# Minibinder design against a Bilophila CII family protein

The target is a phage regulatory CII family protein from Bilophila, or possibly one domain of it. The binding site spans several helices and a loop, mixing charged side chains with exposed hydrophobic ones.

Target sequence: MSIPTYEHIIEAVQKAARLYPGGIRGMASEMDMAPSSLGNILNPYADRSVVKLGLEQALFIMKTSEDISALRIMASEFGCSLSSATDEPDAPTFEAEALQDYPPLVAFHEGCKRFRDGELSAAELDEFKDKAVREIRETFTRTLRGDE

Starting 92-residue minibinder: SESSFSSEEVDEIADLRDEASEAVEDVRDGEDIEDAVETATEVLEDLEDAREQVEEIKATTPPADLSGEDEEAMILANYVQSYAEAALRRAQ

Here is the predicted structure of the unmutated complex.
């Protein structure tokens, strides 16, 4: 993990705190901290031998602000992406939800052929992939809930 | 009467932080380094009055008595300073 990525992670947590109601002062109040102390902890260019952003502090800020941008940056450093574990099903029954998976998969496979023939961009193929994955996750969520 | 910084002055410091952030990012990416150095230098010059005001507040006001605007200005001014200095340091 490079130094620039560490700074981006802290800056994302700082942004989450700055956009929280009341800004860094509001977040510091939620954390029972002095605002100046939180401000220093969230300074990406603070001396790391003196000031540390703790994992529990970062987690608290992300959960309280509902902004997980720092987590996305962490995931991307390992070649991963984040998706919601609870994509909301949009069909009236389990069988209908499961059937919704097939058209996007077919479209993705057709898109793969078109990409290899030079008829589709990588960005367009990525959109087909995302739609197919989203439909599979909706079926997964419905299955775990046991709805109908 | 209780605040040395207006909300508009706080917003100006926040804009300087955004400029300093862009400058340090450009240096990190190795793009437009000369322009980034110029920006960081100008940001520090533009911050000078706010820095002086922050030092006066620190000298005269206990932390518990700080207004919300003054406290926010102090935090933001420190970010502007740190970001701009990081840009300059890394451009070398």
């Amino acid at each position: 993990m490079s130094i620039p990525t560490y700074e981006h992670i802290i800056e994302a947590v700082q942004k989450a705190a700055r956009l929280y109601p009341g800004g860094i002062r509001g977040m510091a109040s939620e954390m029972d901290m002095a605002p100046s102390s939180l401000g220093n902890i969230l300074n990406p260019y603070a001396d790391r031998s003196v000031v540390k952003l703790g994992l529990e502090q970062a987690l608290f800020i992300m959960k309280t602000s509902e902004d997980i941008s720092a987590l996305r940056i962490m995931a991307s450093e390992f070649g991963c992406s984040l998706s919601s574990a609870t994509d909301e099903p949009d069909a009236p029954t389990f069988e209908a939800e499961a059937l919704q998976d097939y058209p996007p998969l077919v479209a993705f496979h057709e898109g793969c052929k078109r990409f290899r023939d030079g008829e589709l961009s990588a960005a367009e193929l990525d959109e087909f992939k995302d739609k197919a994955v989203r439909e599979i996750r909706e079926t997964f969520t419905r299955t775990l809930r046991g709805d109908e | 009467s209780e605040s040395s910084f207006s909300s508009e002055e706080v917003d100006e410091i926040a804009d300087l932080r955004d400029e300093a952030s862009e400058a340090v990012e450009d240096v990190r990416d190795g793009e437009d380094i000369e322009d980034a150095v110029e920006t960081a230098t100008e940001v520090l010059e533009d911050l000078e009055d706010a820095r002086e005001q922050v030092e006066e507040i620190k000298a005269t006001t206990p932390p518990a008595d700080l207004s919300g605007e003054d406290e926010e200005a102090m935090i933001l001014a420190n970010y502007v300073q740190s970001y701009a200095e990081a840009a300059l340091r890394r451009a070398q």

The binder's first and third helices face the site, which includes target Glu7, Gln14, Arg18, Ile24, Arg25, Pro35 and the loop from Asn43 to Tyr45. All structures and binding outcomes here are computed, not measured. Each mutant carries swaps in the binder and is compared with the current lead, initially the starting design.

1. Glu72Asp/Tyr79Leu/Arg90Val is a poorer predicted binder. Tyr79 lies against target Gln14, Ile24, Gly39 and Asn43 and hydrogen-bonds to the Gly39 backbone, whereas leucine keeps only Asn43. Val90 gives up arginine's salt bridge to target Glu7 and its contact with Tyr45. Asp72 gains a salt bridge to target Arg25, but binder Glu71 loses its own. The third helix's losses probably outweigh that exchange.

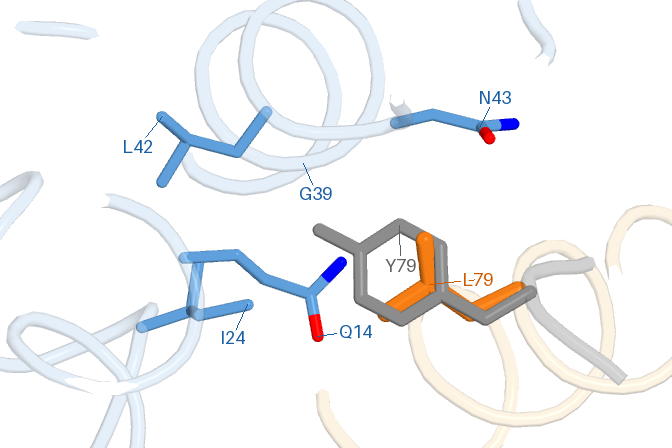
Tyr79Leu near target Gln14, Ile24, Gly39 and Asn43, with the old side chain gray, the new one orange and target residues blue. Dashes in these pictures mark polar contacts in a single prediction; the text counts only contacts that most of the models share.

2. Arg17Gln leaves predicted binding about the same. On the first helix, glutamine still rests against target Arg18 while removing a positive charge beside it. That apparent repulsion seems to cost little.

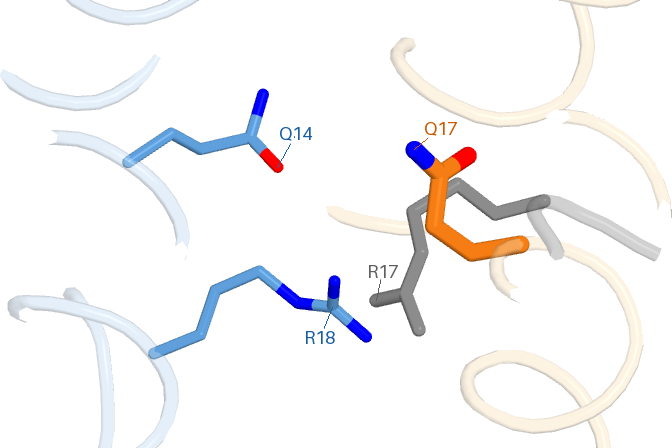
Arg17Gln beside target Gln14 and Arg18.

3. Val24Tyr/Asn78Glu/Tyr79Asp brings a large predicted loss. The complex cannot be modelled reliably, so the new contacts are unknown. Plausibly, a short, charged aspartate cannot replace Tyr79's ring, or Tyr24 crowds target Tyr45, where valine fits. Binder Asn78 only grazes the target to begin with.

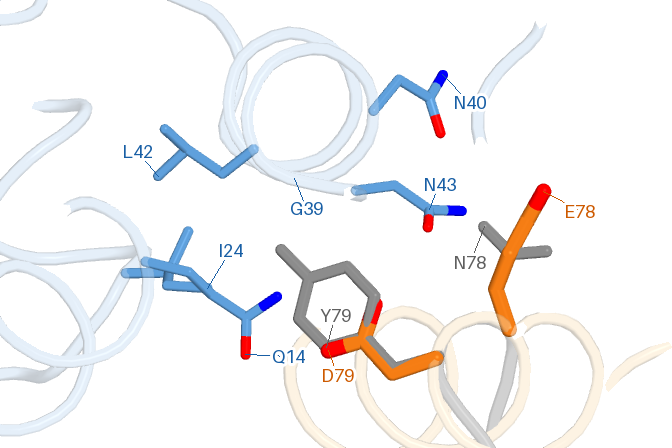
Tyr79Asp and Asn78Glu laid onto the earlier pose, near target Ile24, Gly39, Asn40 and Asn43.

4. With Val24Leu/Arg28Glu/Arg90Ile, computed binding goes down sharply, and no dependable pose emerges. Both binder arginines form salt bridges with target Glu7 in the current lead, and Arg28 also hydrogen-bonds to target His8 and Tyr45. Removing both and putting an acid near Glu7 is a likely cause, although Leu24 may contribute.

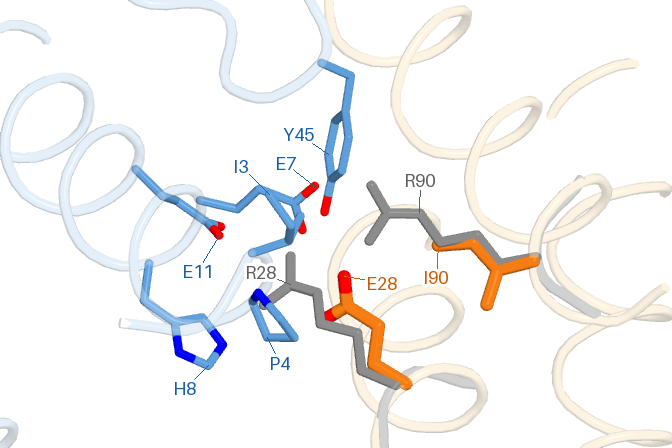
Arg28Glu and Arg90Ile laid onto the earlier pose, near target Glu7, His8 and Tyr45.

5. Glu71Pro is predicted to weaken binding. Glutamate lies against target Arg25 and Pro35 and pairs with the arginine's charge, while proline scarcely reaches either. Proline also lacks a backbone NH and may disturb the third helix.

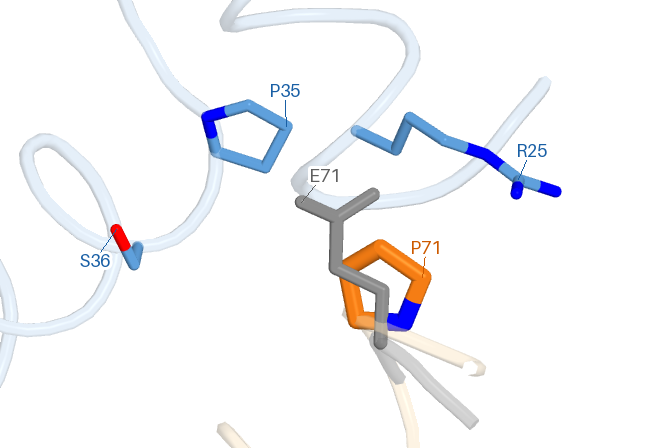
Glu71Pro near target Arg25 and Pro35.

6. Arg17Met/Arg28Lys/Gly68Ser makes no appreciable difference to computed binding. Lys28 keeps the salt bridge to target Glu7 but drops the hydrogen bonds to His8 and Tyr45. Met17 only brushes the target, and Ser68 settles against target Arg25. Charge may matter more than hydrogen bonding at position 28, though the swaps could offset one another.

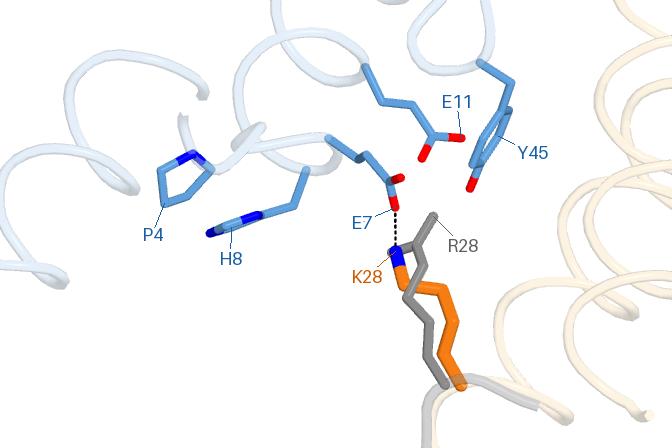
Arg28Lys near target Glu7, His8 and Tyr45.

7. Glu19Asp/Glu48Ala/Tyr79Asn is a much poorer predicted binder. Its placement on the target is uncertain. Neither binder glutamate makes steady contact in the current lead, so suspicion falls on replacing Tyr79's broad ring with a small amide. Effects on the binder's fold cannot be excluded.

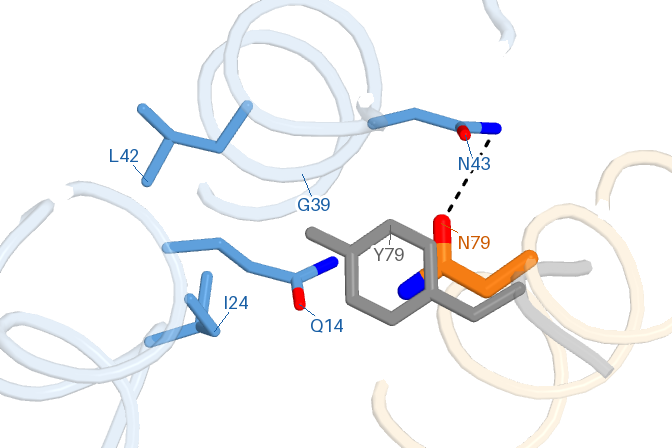
Tyr79Asn near target Gln14, Ile24, Gly39 and Asn43.

8. Ser82Tyr alone causes a large predicted loss. Serine, on the third helix, hydrogen-bonds to Asn43 in the target loop. The mutant has no trustworthy pose, which suggests too little room for a ring here.

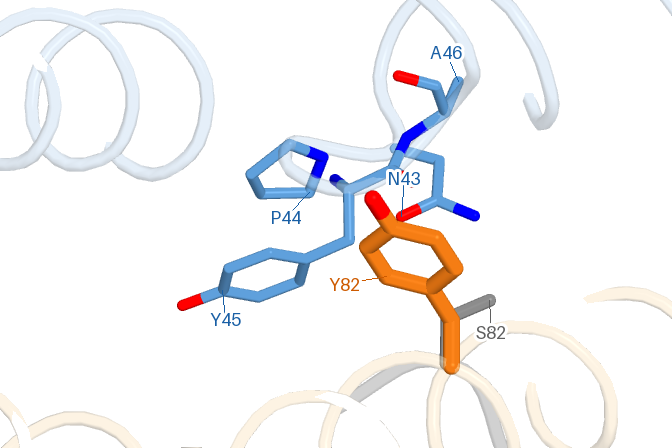
Ser82Tyr laid onto the earlier pose, beside target Asn43, Pro44 and Tyr45.

9. For Arg17His/Glu71Lys/Ile75Val, predicted binding is weaker. His17 still touches target Arg18, and Val75 keeps isoleucine's contacts with target Ile24 and Pro35. Lys71 stays against target Arg25 but replaces a salt bridge with like charges, making it the likeliest cause.

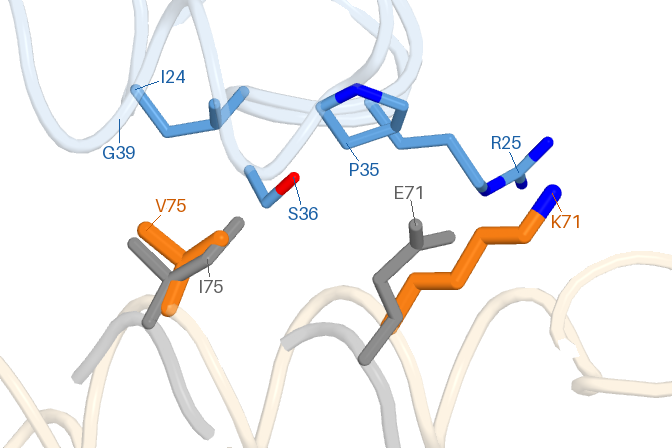
Ile75Val and Glu71Lys near target Ile24, Arg25 and Pro35.

10. Arg17Ser has essentially no effect on predicted binding. Serine hardly reaches target Arg18, which now forms a salt bridge with binder Asp18, while binder Arg28 loses its hydrogen bond to target His8. Position 17 appears tolerant.

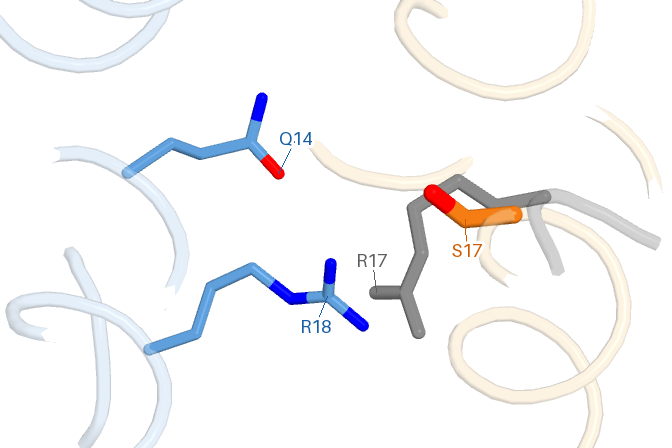
Arg17Ser beside target Gln14 and Arg18.

11. Arg17Trp/Gly68Pro/Tyr79Trp gives a predicted gain and becomes the current lead. Trp79 preserves tyrosine's contacts, including the hydrogen bond to the target Gly39 backbone, and extends to Arg18. Trp17 covers target Gln14 and Arg18, and Pro68 rests on target Arg25, which glycine only skims. Broad rings suit the flat, charged end of an arginine and may explain the gain, but no swap is tested alone.

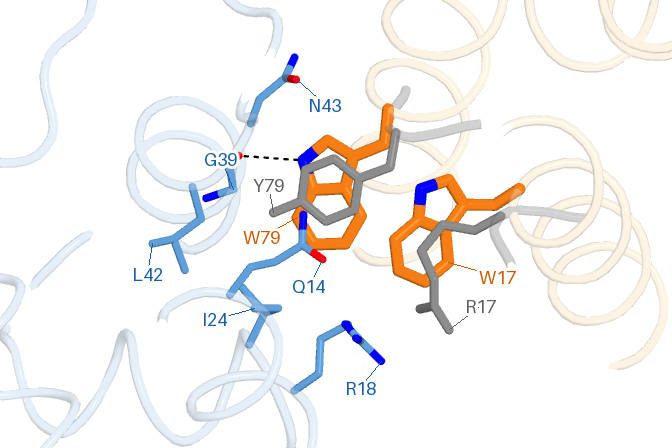
Tyr79Trp and Arg17Trp near target Gln14, Arg18, Ile24 and Gly39.

12. Ile75Val is predicted to strengthen binding, and this mutant takes over as the current lead. Isoleucine touches target Ile24, Pro35 and Ser36, while valine keeps only Pro35 in this model. The contacts do not explain the gain, though a smaller side chain might let the helix seat better near Trp79. The same swap was part of mutant 9's loss, with different neighbors.

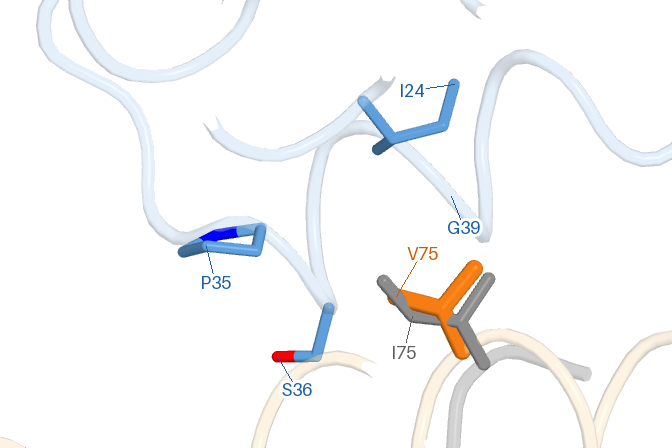
Ile75Val near target Ile24, Pro35 and Ser36.

13. Computed binding goes down steeply with Val24Tyr/Asn78Met/Ser82Tyr. No reliable complex is found. Binder Val24 and Ser82 both face the target loop, which two added rings would probably crowd. Ser82Tyr was enough for a similar loss in mutant 8, so the other swaps cannot be judged.

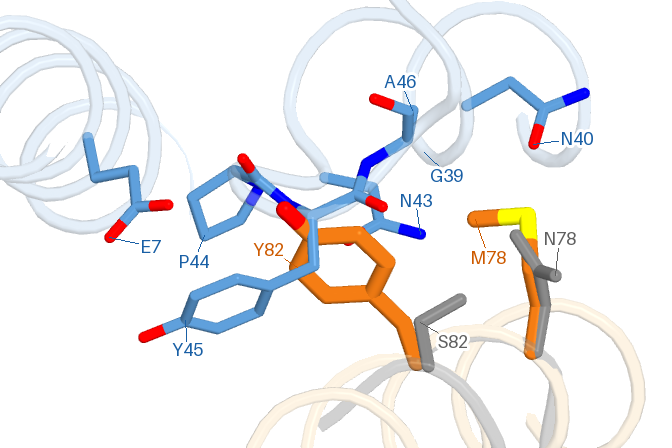
Asn78Met and Ser82Tyr laid onto the earlier pose, near target Asn40, Asn43 and Tyr45.

14. Ser67Gly/Glu72Asp/Arg90Lys is a better predicted binder and is carried forward as the current lead. Asp72 forms a salt bridge with target Arg25, which Glu72 only grazes, although binder Glu71 again loses its bridge. Unlike valine in mutant 1, Lys90 retains both the target Glu7 salt bridge and the Tyr45 contact. Position 67, in a binder loop, makes no steady contact before or after. Better charge pairing is possible, but the swaps' shares are unresolved.

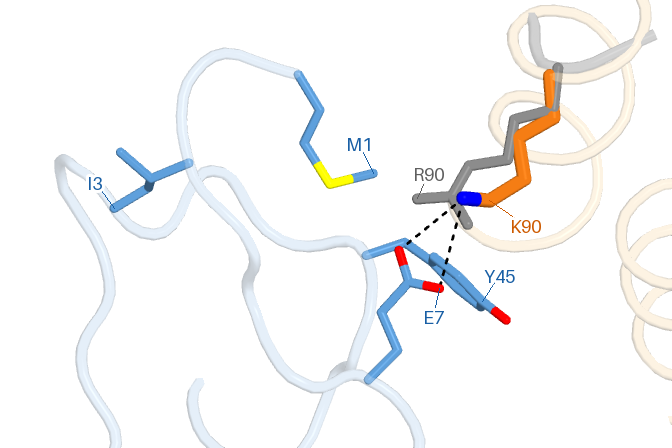
Arg90Lys near target Glu7 and Tyr45.

15. Ser82Met results in a predicted loss. Methionine touches more of the target loop, reaching Asn43, Tyr45 and Ala46, but gives up the Asn43 hydrogen bond. Together with the tyrosine result, this suggests the position needs to stay small and polar.

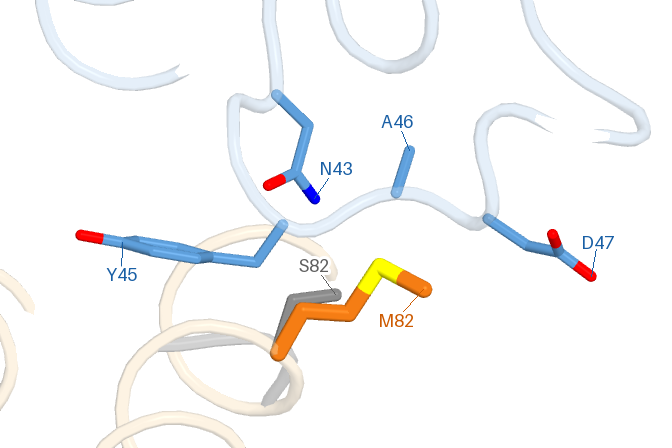
Ser82Met beside target Asn43, Tyr45 and Ala46.

16. Predicted binding is far weaker for Val24Phe/Glu71Gln/Asp72Gln. Gln71 hydrogen-bonds to target Arg25, but Gln72 loses the salt bridge, leaving neither position acidic. Phe24 still touches target Tyr45, while binder Lys90 loses its bridge to target Glu7. Lost charge pairing and extra bulk at position 24 may both contribute.

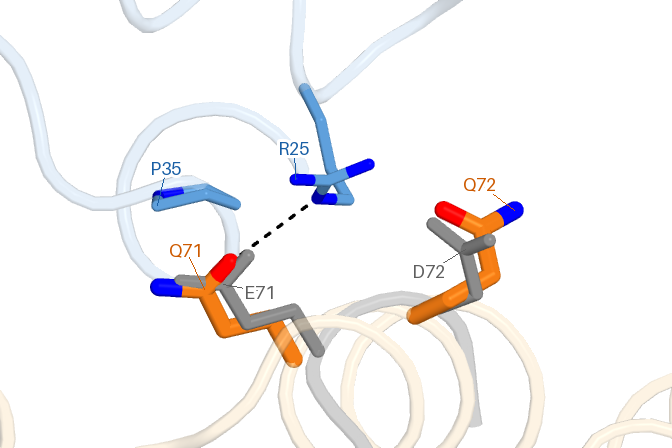
Glu71Gln and Asp72Gln near target Arg25 and Pro35.

17. With Arg89Tyr, computed binding is about level, and the current lead stays. Arginine, near the end of the third helix, only brushes target Tyr45, and tyrosine makes no steady contact. The position seems peripheral.

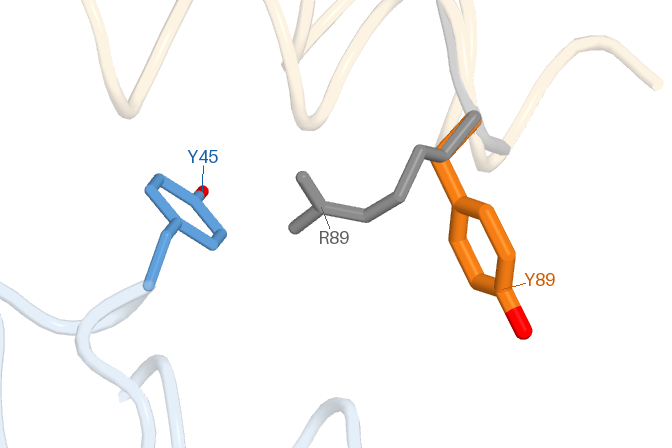
Arg89Tyr near target Tyr45.

The best design overall is mutant 14, which carries Arg17Trp/Ser67Gly/Gly68Pro/Glu72Asp/Ile75Val/Tyr79Trp/Arg90Lys. It is a far better predicted binder than the start, with a confidently modelled interface.

Final sequence: SESSFSSEEVDEIADLWDEASEAVEDVRDGEDIEDAVETATEVLEDLEDAREQVEEIKATTPPADLGPEDEDAMVLANWVQSYAEAALRKAQ

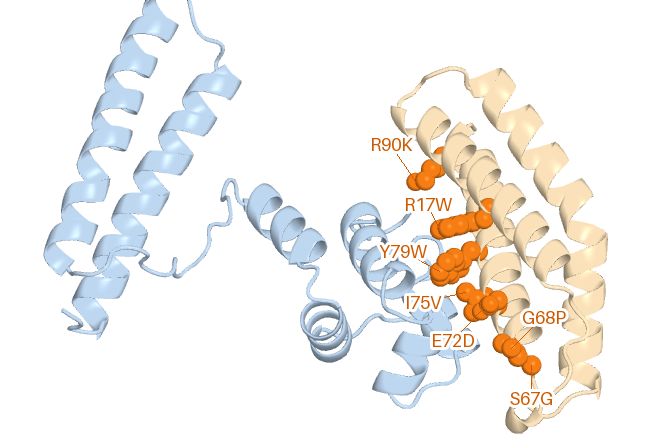
The final complex, with the target pale blue, the binder pale orange and side chains that differ from the start as orange spheres.

Against this target, the predictions favor a large aromatic at binder position 79, covering target Gln14, Ile24 and Asn43 and hydrogen-bonding to the Gly39 backbone. Tryptophan there also reaches target Arg18, alongside Trp17 at an otherwise tolerant position. Valine at 75 suits target Pro35, and the final model shows it touching Ile24 too. Target Arg25 is best met by acids at binder 71 and 72, with Pro68 alongside, and target Glu7 by positive side chains at binder 28 and 90.

Along the target loop, the favored designs keep small, polar Ser82 on Asn43 and compact Val24 and Ala86 on Tyr45. Binder Tyr83, never varied, lies against target Pro44 and Tyr45 and hydrogen-bonds to Gln14. The predictions argue against bulk at 82 and proline at 71. On evidence from combined swaps only, they also disfavor enlarging position 24, shrinking position 79, and removing or reversing the charges that face target Glu7 and Arg25.